# Mutational analysis of a minibinder against a UspA family protein

The target is a nucleotide-binding universal stress protein of the UspA family from Desulfobacterales.

Target sequence: MTTEKSIDKILFALELSSLSKSVAEWVKVMGKQFNAEVHVLHVVPELDYWKVAYAISPRHLDDENKILNNAENQVESFCQKNLEALPGLKTKVVIGNPAEEIVNYIKDESISMAVMGTHAKSGLDRTLFGSVADRVLRLSPVPVFTVNPDPPEN

Starting minibinder: GSSEEDEEFEEELKKFEEGFEILMEFLREAKRAYREDGDFAESYLEIAKEHARFFLEVLEEFLEREIRRGRPERDIRRIRELIRRLERALR

The two are predicted to dock like this:
């Protein structure tokens, strides 16, 4: 059979930001056009102060689980509202370094193409990690489709 | 020695200061989005507030630990200032 590239699995790297709805519109377009299995990954950035939290008391792992559970609920709600047209979504929420977790997911799940936003001026991961999109573009073994936000309204 | 303890404190406080700046930007963005699209932005704002509440809890425990360690008052005041600013932002 042929060795042609195909886009079977698309990853939506969901940041839960003001950009997320506009990026989701493109994920729907791509998922339908390629008839692809769509995965949604949200990375809760682990901030450096969490290292101090663990050193103070291991019980803060329970508090992290509360943050993780809340993020999981928000991802599910977002997907129900904005991605309902895509059946069989696979969703995952992890804590970690966003670019690293996205690239690991791409490799571990054999993702064919990633879709993500760019140019967020703020957000939890920007100051600490720099541009997640730039790092994913440099490290990704697959094509990355990036969505730039519209200018904000006056 | 005390030089090592001072270096550890400064490294830890720096992590809190960096985290504070990130969380303030996150809260600011979430509040702006809330004004523009209530349904999505309410969920987004709740995520941002949950991060800030966790940060506040950890800061308070950091303060207590540093008081128990006998950290000079000038250093204790630096922690208290972050707590005060965060509490104001959460109102």

Every structure and effect described here is computed, and none rests on a binding measurement.

1. I22T+D37Q versus the starting design, the first parent: the predicted binding advantage lies with the parent. The binder's Ile22 rests against the target's Leu47, Leu124, Thr127 and Leu128, while its Asp37 forms a salt bridge with Lys21. The variant cannot be placed reliably on the target. Either reduced nonpolar surface or the lost charge could be responsible.

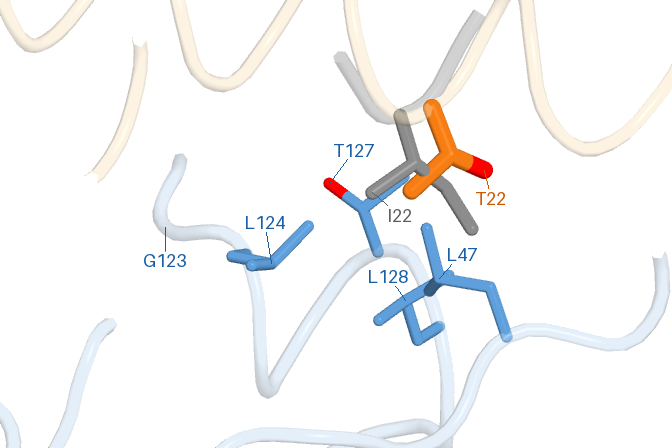
Mutation I22T near Leu47, Leu124, Thr127 and Leu128, with the old side chain gray, the new one orange and target residues blue. Here and below, any dashes link polar atoms that lie close in one sampled model; the text follows the consensus of the predictions, so the two can differ.

2. I47Y is predicted to bring a gain in affinity. In the binder's second helix, Ile47 touches only the target's Gln74. Tyrosine keeps that contact, extends to Leu16 and Ala71, and hydrogen-bonds to His42, suggesting that this site suits a ring with a polar tip. The variant becomes the parent.

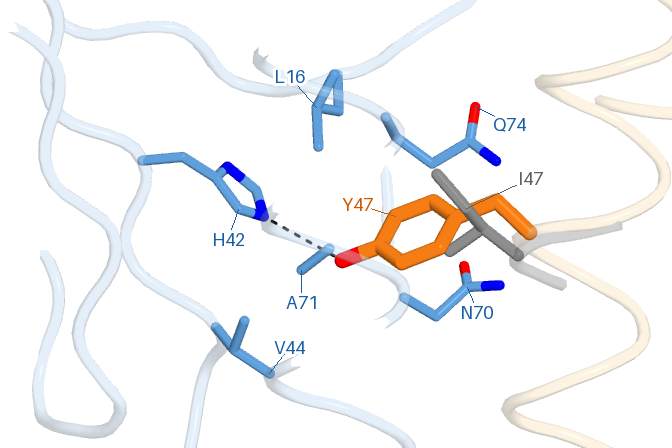
I47Y beside the target's Leu16, His42, Ala71 and Gln74.

3. With E57D+E61D, the binder is modelled to hold the target more tightly. Asp57 acquires a salt bridge to the target's Arg59, though it remains near the like-charged Asp63. Asp61 preserves the glutamate's bonds to Arg59 and His60 and adds contact with Ile56. Shorter acids may fit this basic patch better, and both are carried forward.

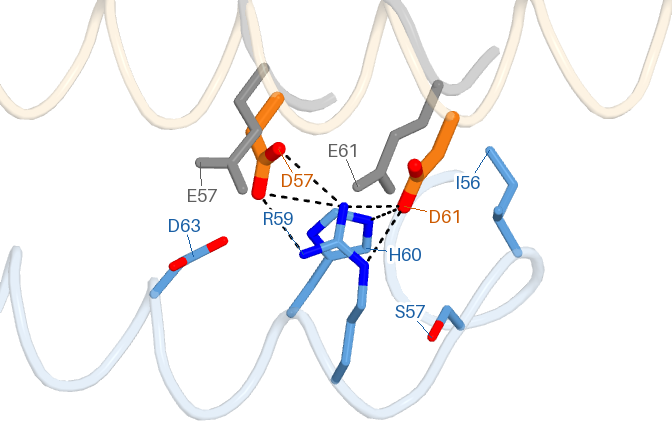
E57D+E61D facing the target's Ile56, Arg59, His60 and Asp63.

4. Given S43A+E50G, the variant is expected to roughly equal the parent. Ala43 replaces a backbone hydrogen bond to the target's Gln74 with simple packing, and Gly50 removes a side chain that only grazes Lys66, Ile67 and Asn70. Neither original side chain appears essential, and the parent is retained.

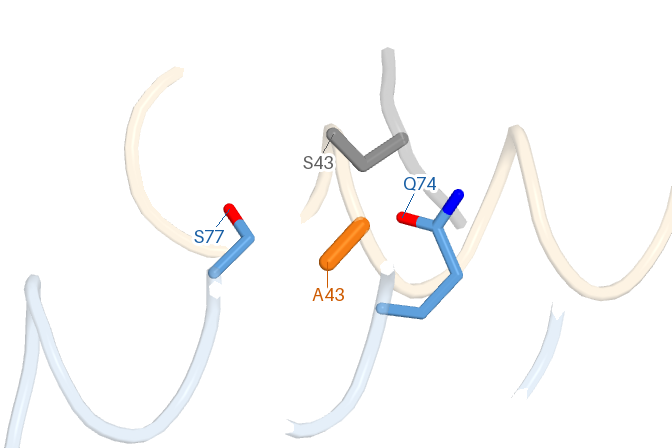
S43A next to the target's Gln74 and Ser77.

5. Predicted affinity following E29D+F55M+V58A is higher. The parent's Glu29 has no stable partner, whereas Asp29 hydrogen-bonds to the target's Ser18, including its backbone, and touches Leu124. Met55 and Ala58 both stay against Tyr49, although the alanine gives up Ala53 and His60. The new hydrogen bonds are a plausible but unisolated cause, and all three mutations pass into the next parent.

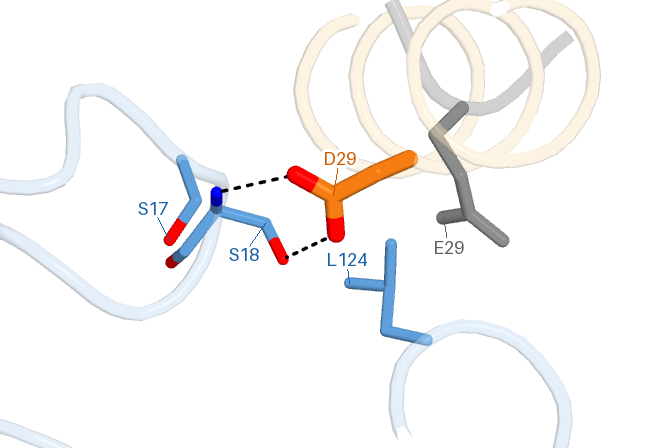
E29D with the target's Ser17, Ser18 and Leu124.

6. L23F+R65Y versus the parent: computed binding strongly favors the parent. Phe23 loses the leucine's contact with the target's Leu47, while Tyr65 lies on Ile56 as arginine does. The binder's Phe54 also parts from Ala53 and His60, so the added bulk may disturb the fit beyond the mutated sites.

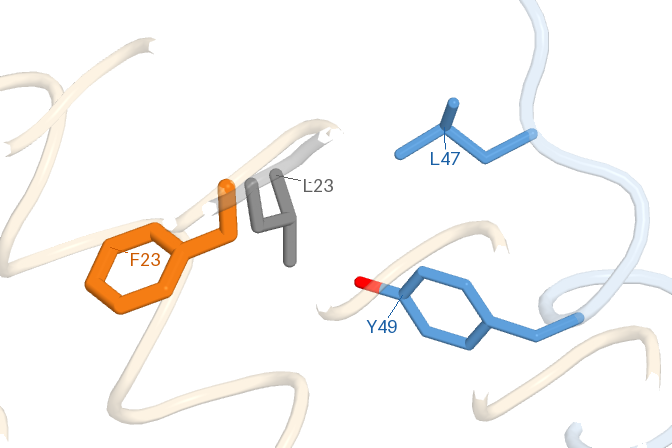
L23F near the target's Leu47 and Tyr49.

7. I22R+E50N+M55F probably costs affinity, according to the prediction. Arg22 only brushes the target's Pro45 and Leu47, abandoning Thr127 and Leu128. Asn50 loses the glutamate's contacts with Lys66 and Ile67, while Phe55 remains on Tyr49. Thinner packing across both helices may explain the decline.

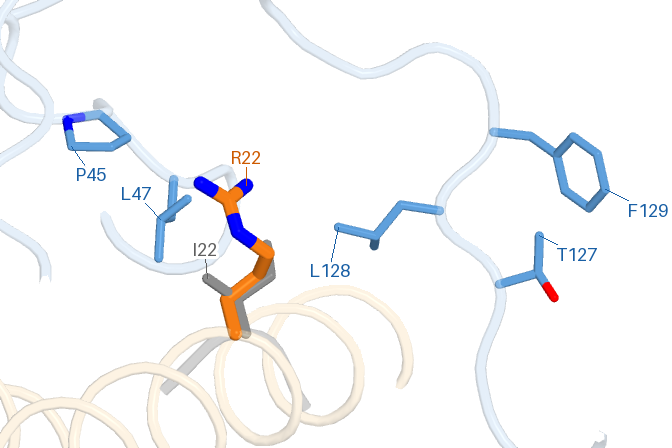
I22R among the target's Pro45, Leu47, Thr127 and Leu128.

8. Carrying E12N+H51N+M55F, the variant is predicted to bind much like the parent, which stays in place. Asn12 still meets the target's Val52 and Phe55 still meets Tyr49, but Asn51 scarcely reaches Ile67, on which the histidine rests. These positions seem to allow some latitude.

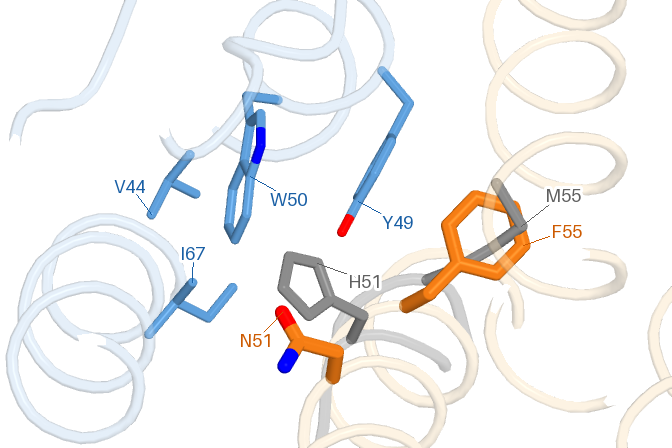
H51N+M55F beside the target's Tyr49, Trp50 and Ile67.

9. Given F40S+F54W+M55D, binding is expected to fall far short of the parent's. In the parent, Phe40 covers the target's Phe78, Phe54 sits among Trp50, Ala53, His60, Asp63 and Ile67, and Met55 lies on Tyr49. No dependable binding mode emerges for the variant. Removing one ring, enlarging another and placing a charge against an aromatic face could each contribute.

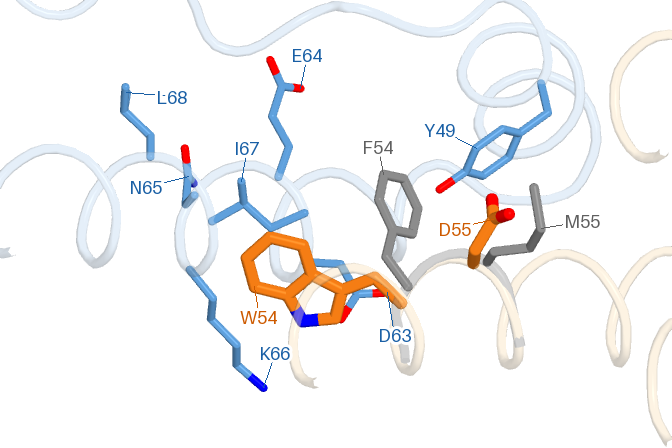
F54W+M55D overlaid on the parent's pose, near the target's Tyr49, Asp63 and Ile67.

10. Computed affinity following E18G+E25F+Y47H is much lower, and the variant's position on the target is uncertain. Gly18 removes a charge close to the target's Asp48, but glycine can also destabilize a helix. Phe25 replaces a glutamate lying on Gly123 and Leu124. His47 is shorter than tyrosine and may fail to span the site between Leu16, His42 and Gln74.

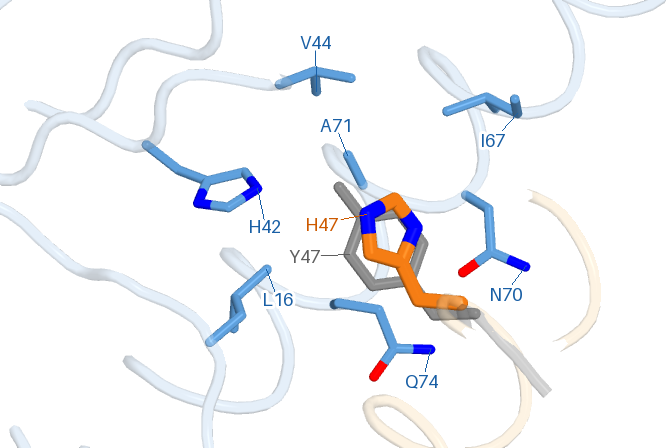
Y47H superimposed on the parent's pose, with the target's Leu16, His42 and Gln74.

11. Y47K versus the parent: the predicted advantage goes to the parent by a wide margin. The tyrosine packs against the target's Leu16, Asn70, Ala71 and Gln74 and bonds to His42, whereas the lysine variant finds no convincing placement. This single mutation shows how sensitive the position is, presumably because a flexible, charged chain cannot replace the ring and its hydroxyl.

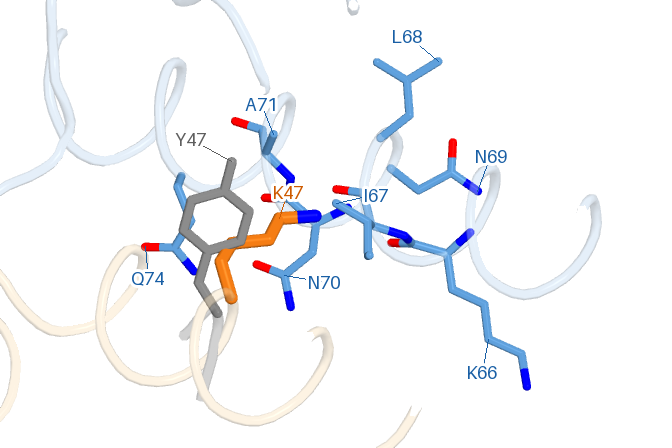
Y47K placed on the parent's pose, near the target's Ile67, Asn70, Ala71 and Gln74.

12. E11R+I22R probably makes no real difference to modelled affinity, and neither mutation is kept. Binder position 11 has no lasting target contact with either side chain. Arg22 here lies against the target's Leu47 and Leu128, perhaps using its aliphatic stem in place of isoleucine. Arginine alone is therefore an unlikely explanation for variant 7.

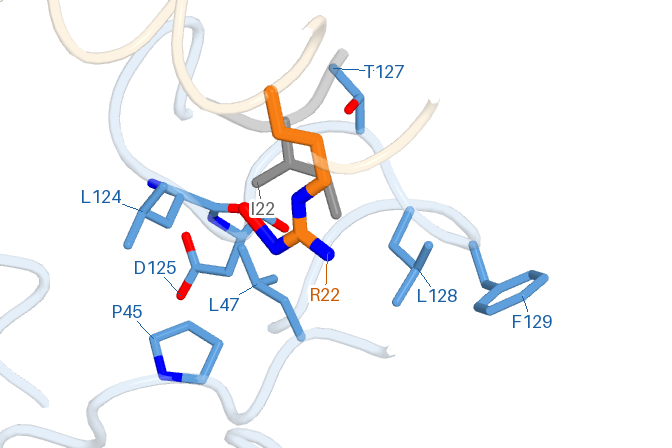
I22R alongside the target's Leu47, Thr127 and Leu128.

13. With F16Y+D57I+R65F, the binder is predicted to hold the target far more loosely. Tyr16 retains the target's Tyr49 and Val52, and Phe65 retains Ile56. Ile57 still touches His60 but forfeits the salt bridge to Arg59, a possible cause. An aromatic residue at 65 also features in variant 6, although the contacts reveal no fault with it.

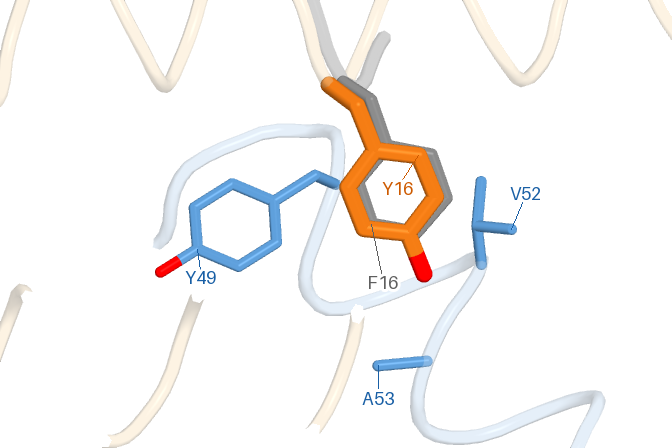
F16Y against the target's Tyr49, Val52 and Ala53.

14. Given I22Y+E50N+F54L, the variant is expected to match the parent, which is retained. Tyr22 spreads over the target's Pro45, Leu47, Leu124 and Leu128. Asn50 withdraws from Lys66 and Ile67, and Leu54 keeps only Asp63 and Ile67 of the phenylalanine's partners. Gains and losses may cancel, or these contacts may matter little.

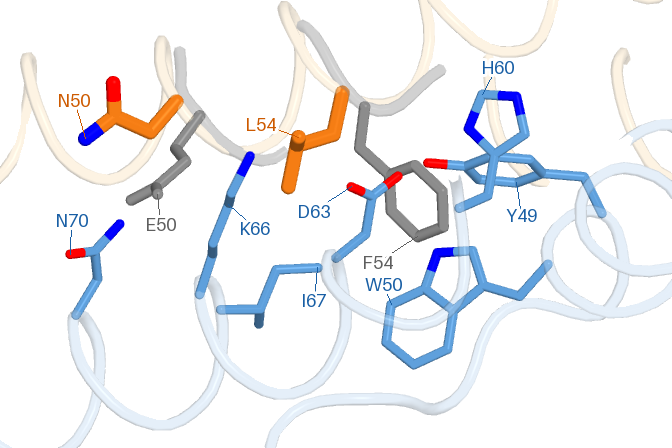
F54L+E50N near the target's Trp50, His60, Asp63, Lys66 and Ile67.

15. Predicted affinity following A33I+F40V+M55I is lower. Ile33 and Ile55 maintain the existing contacts with the target's Ser18 and Tyr49, respectively, but Val40 touches Lys81 instead of Phe78. As in variant 9, losing the aromatic pairing at binder position 40 is a candidate cause, though it is not tested alone.

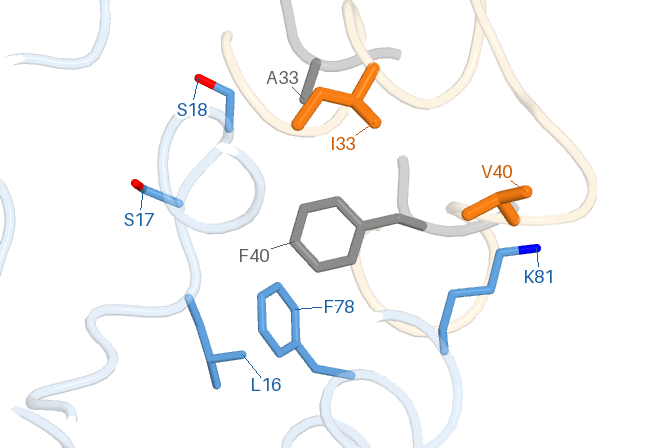
F40V+A33I with the target's Ser18, Phe78 and Lys81.

16. I22Y+E25D versus the parent: a tie in predicted binding, so the parent stands. Tyr22 exchanges the target's Thr127 for Leu124 while keeping Leu47 and Leu128. Asp25 holds Leu124 but loses Gly123. This leucine-rich surface again seems to accept a larger residue without rewarding it.

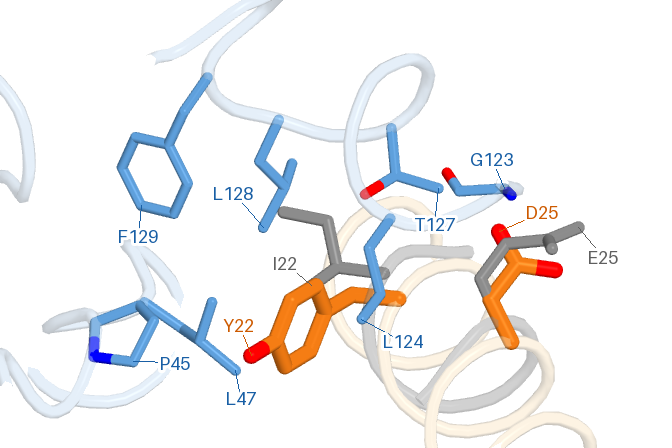
I22Y+E25D beside the target's Leu47, Gly123, Leu124 and Leu128.

17. E25D+Y47L+A58G is predicted to reduce affinity. The binder's Leu47 reaches the target's Asn70 and Ala71 but loses Leu16, Gln74 and the hydrogen bond to His42. Gly58 leaves Tyr49, and Asp25 merely skims Thr127. Since E25D is tolerated in variant 16, the missing tyrosine is the likelier cause, possibly aggravated by glycine in the helix.

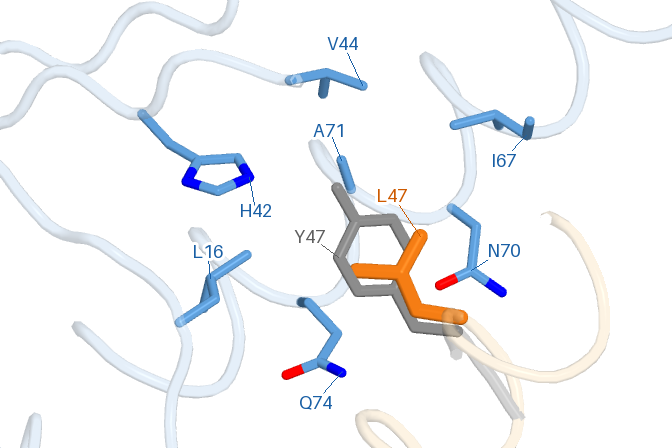
Y47L facing the target's Leu16, His42, Asn70, Ala71 and Gln74.

18. With G19A, the binder is modelled to bind about as well as the parent, and the mutation is not adopted. The added methyl group packs against the target's Leu47 and Tyr49, which glycine hardly reaches. The binder's Ile22 meanwhile loses Leu47, which may offset the gain.

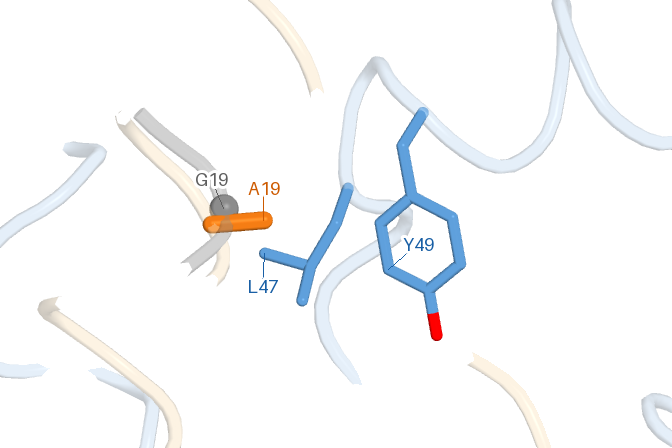
G19A next to the target's Leu47 and Tyr49.

The best design overall is variant 5, which carries E29D+I47Y+F55M+E57D+V58A+E61D and is predicted to bind far better than the starting design, with a confidently modelled interface.

Final sequence: GSSEEDEEFEEELKKFEEGFEILMEFLRDAKRAYREDGDFAESYLEYAKEHARFMLDALEDFLEREIRRGRPERDIRRIRELIRRLERALR

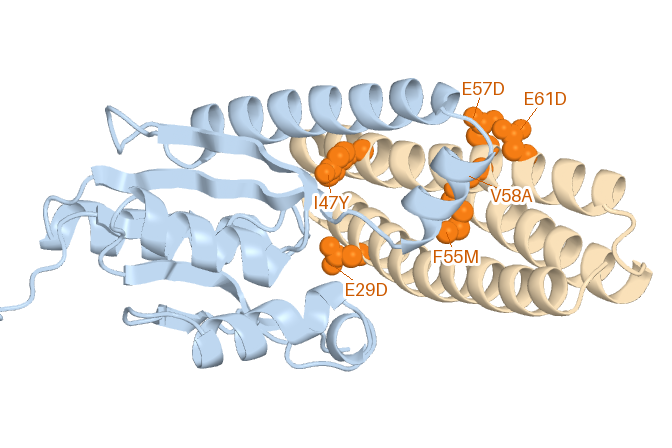
The final complex, with the target pale blue, the binder pale orange and side chains that differ from the start shown as orange spheres.

The predictions most clearly favor tyrosine at binder position 47, packed among the target's Leu16, Asn70, Ala71 and Gln74 and hydrogen-bonded to His42. On evidence from combined mutations, they also favor aspartates at 57 and 61 facing Arg59 and His60, aspartate at 29 against Ser18, and phenylalanine at 40 on Phe78. Nonpolar packing completes the interface: binder residues 16, 55 and 58 cover the target's Tyr49, residue 54 meets Trp50 and Ile67, and residues 22 and 23 meet Leu47. Position 22 can accommodate isoleucine, tyrosine or arginine, and 55 methionine or phenylalanine.

The predictions argue most directly against lysine at 47. Histidine or leucine there, small residues at 40, a charge at 55, loss of the acid at 57 and aromatic residues at 23 or 65 also warrant caution, although each appears only alongside other mutations.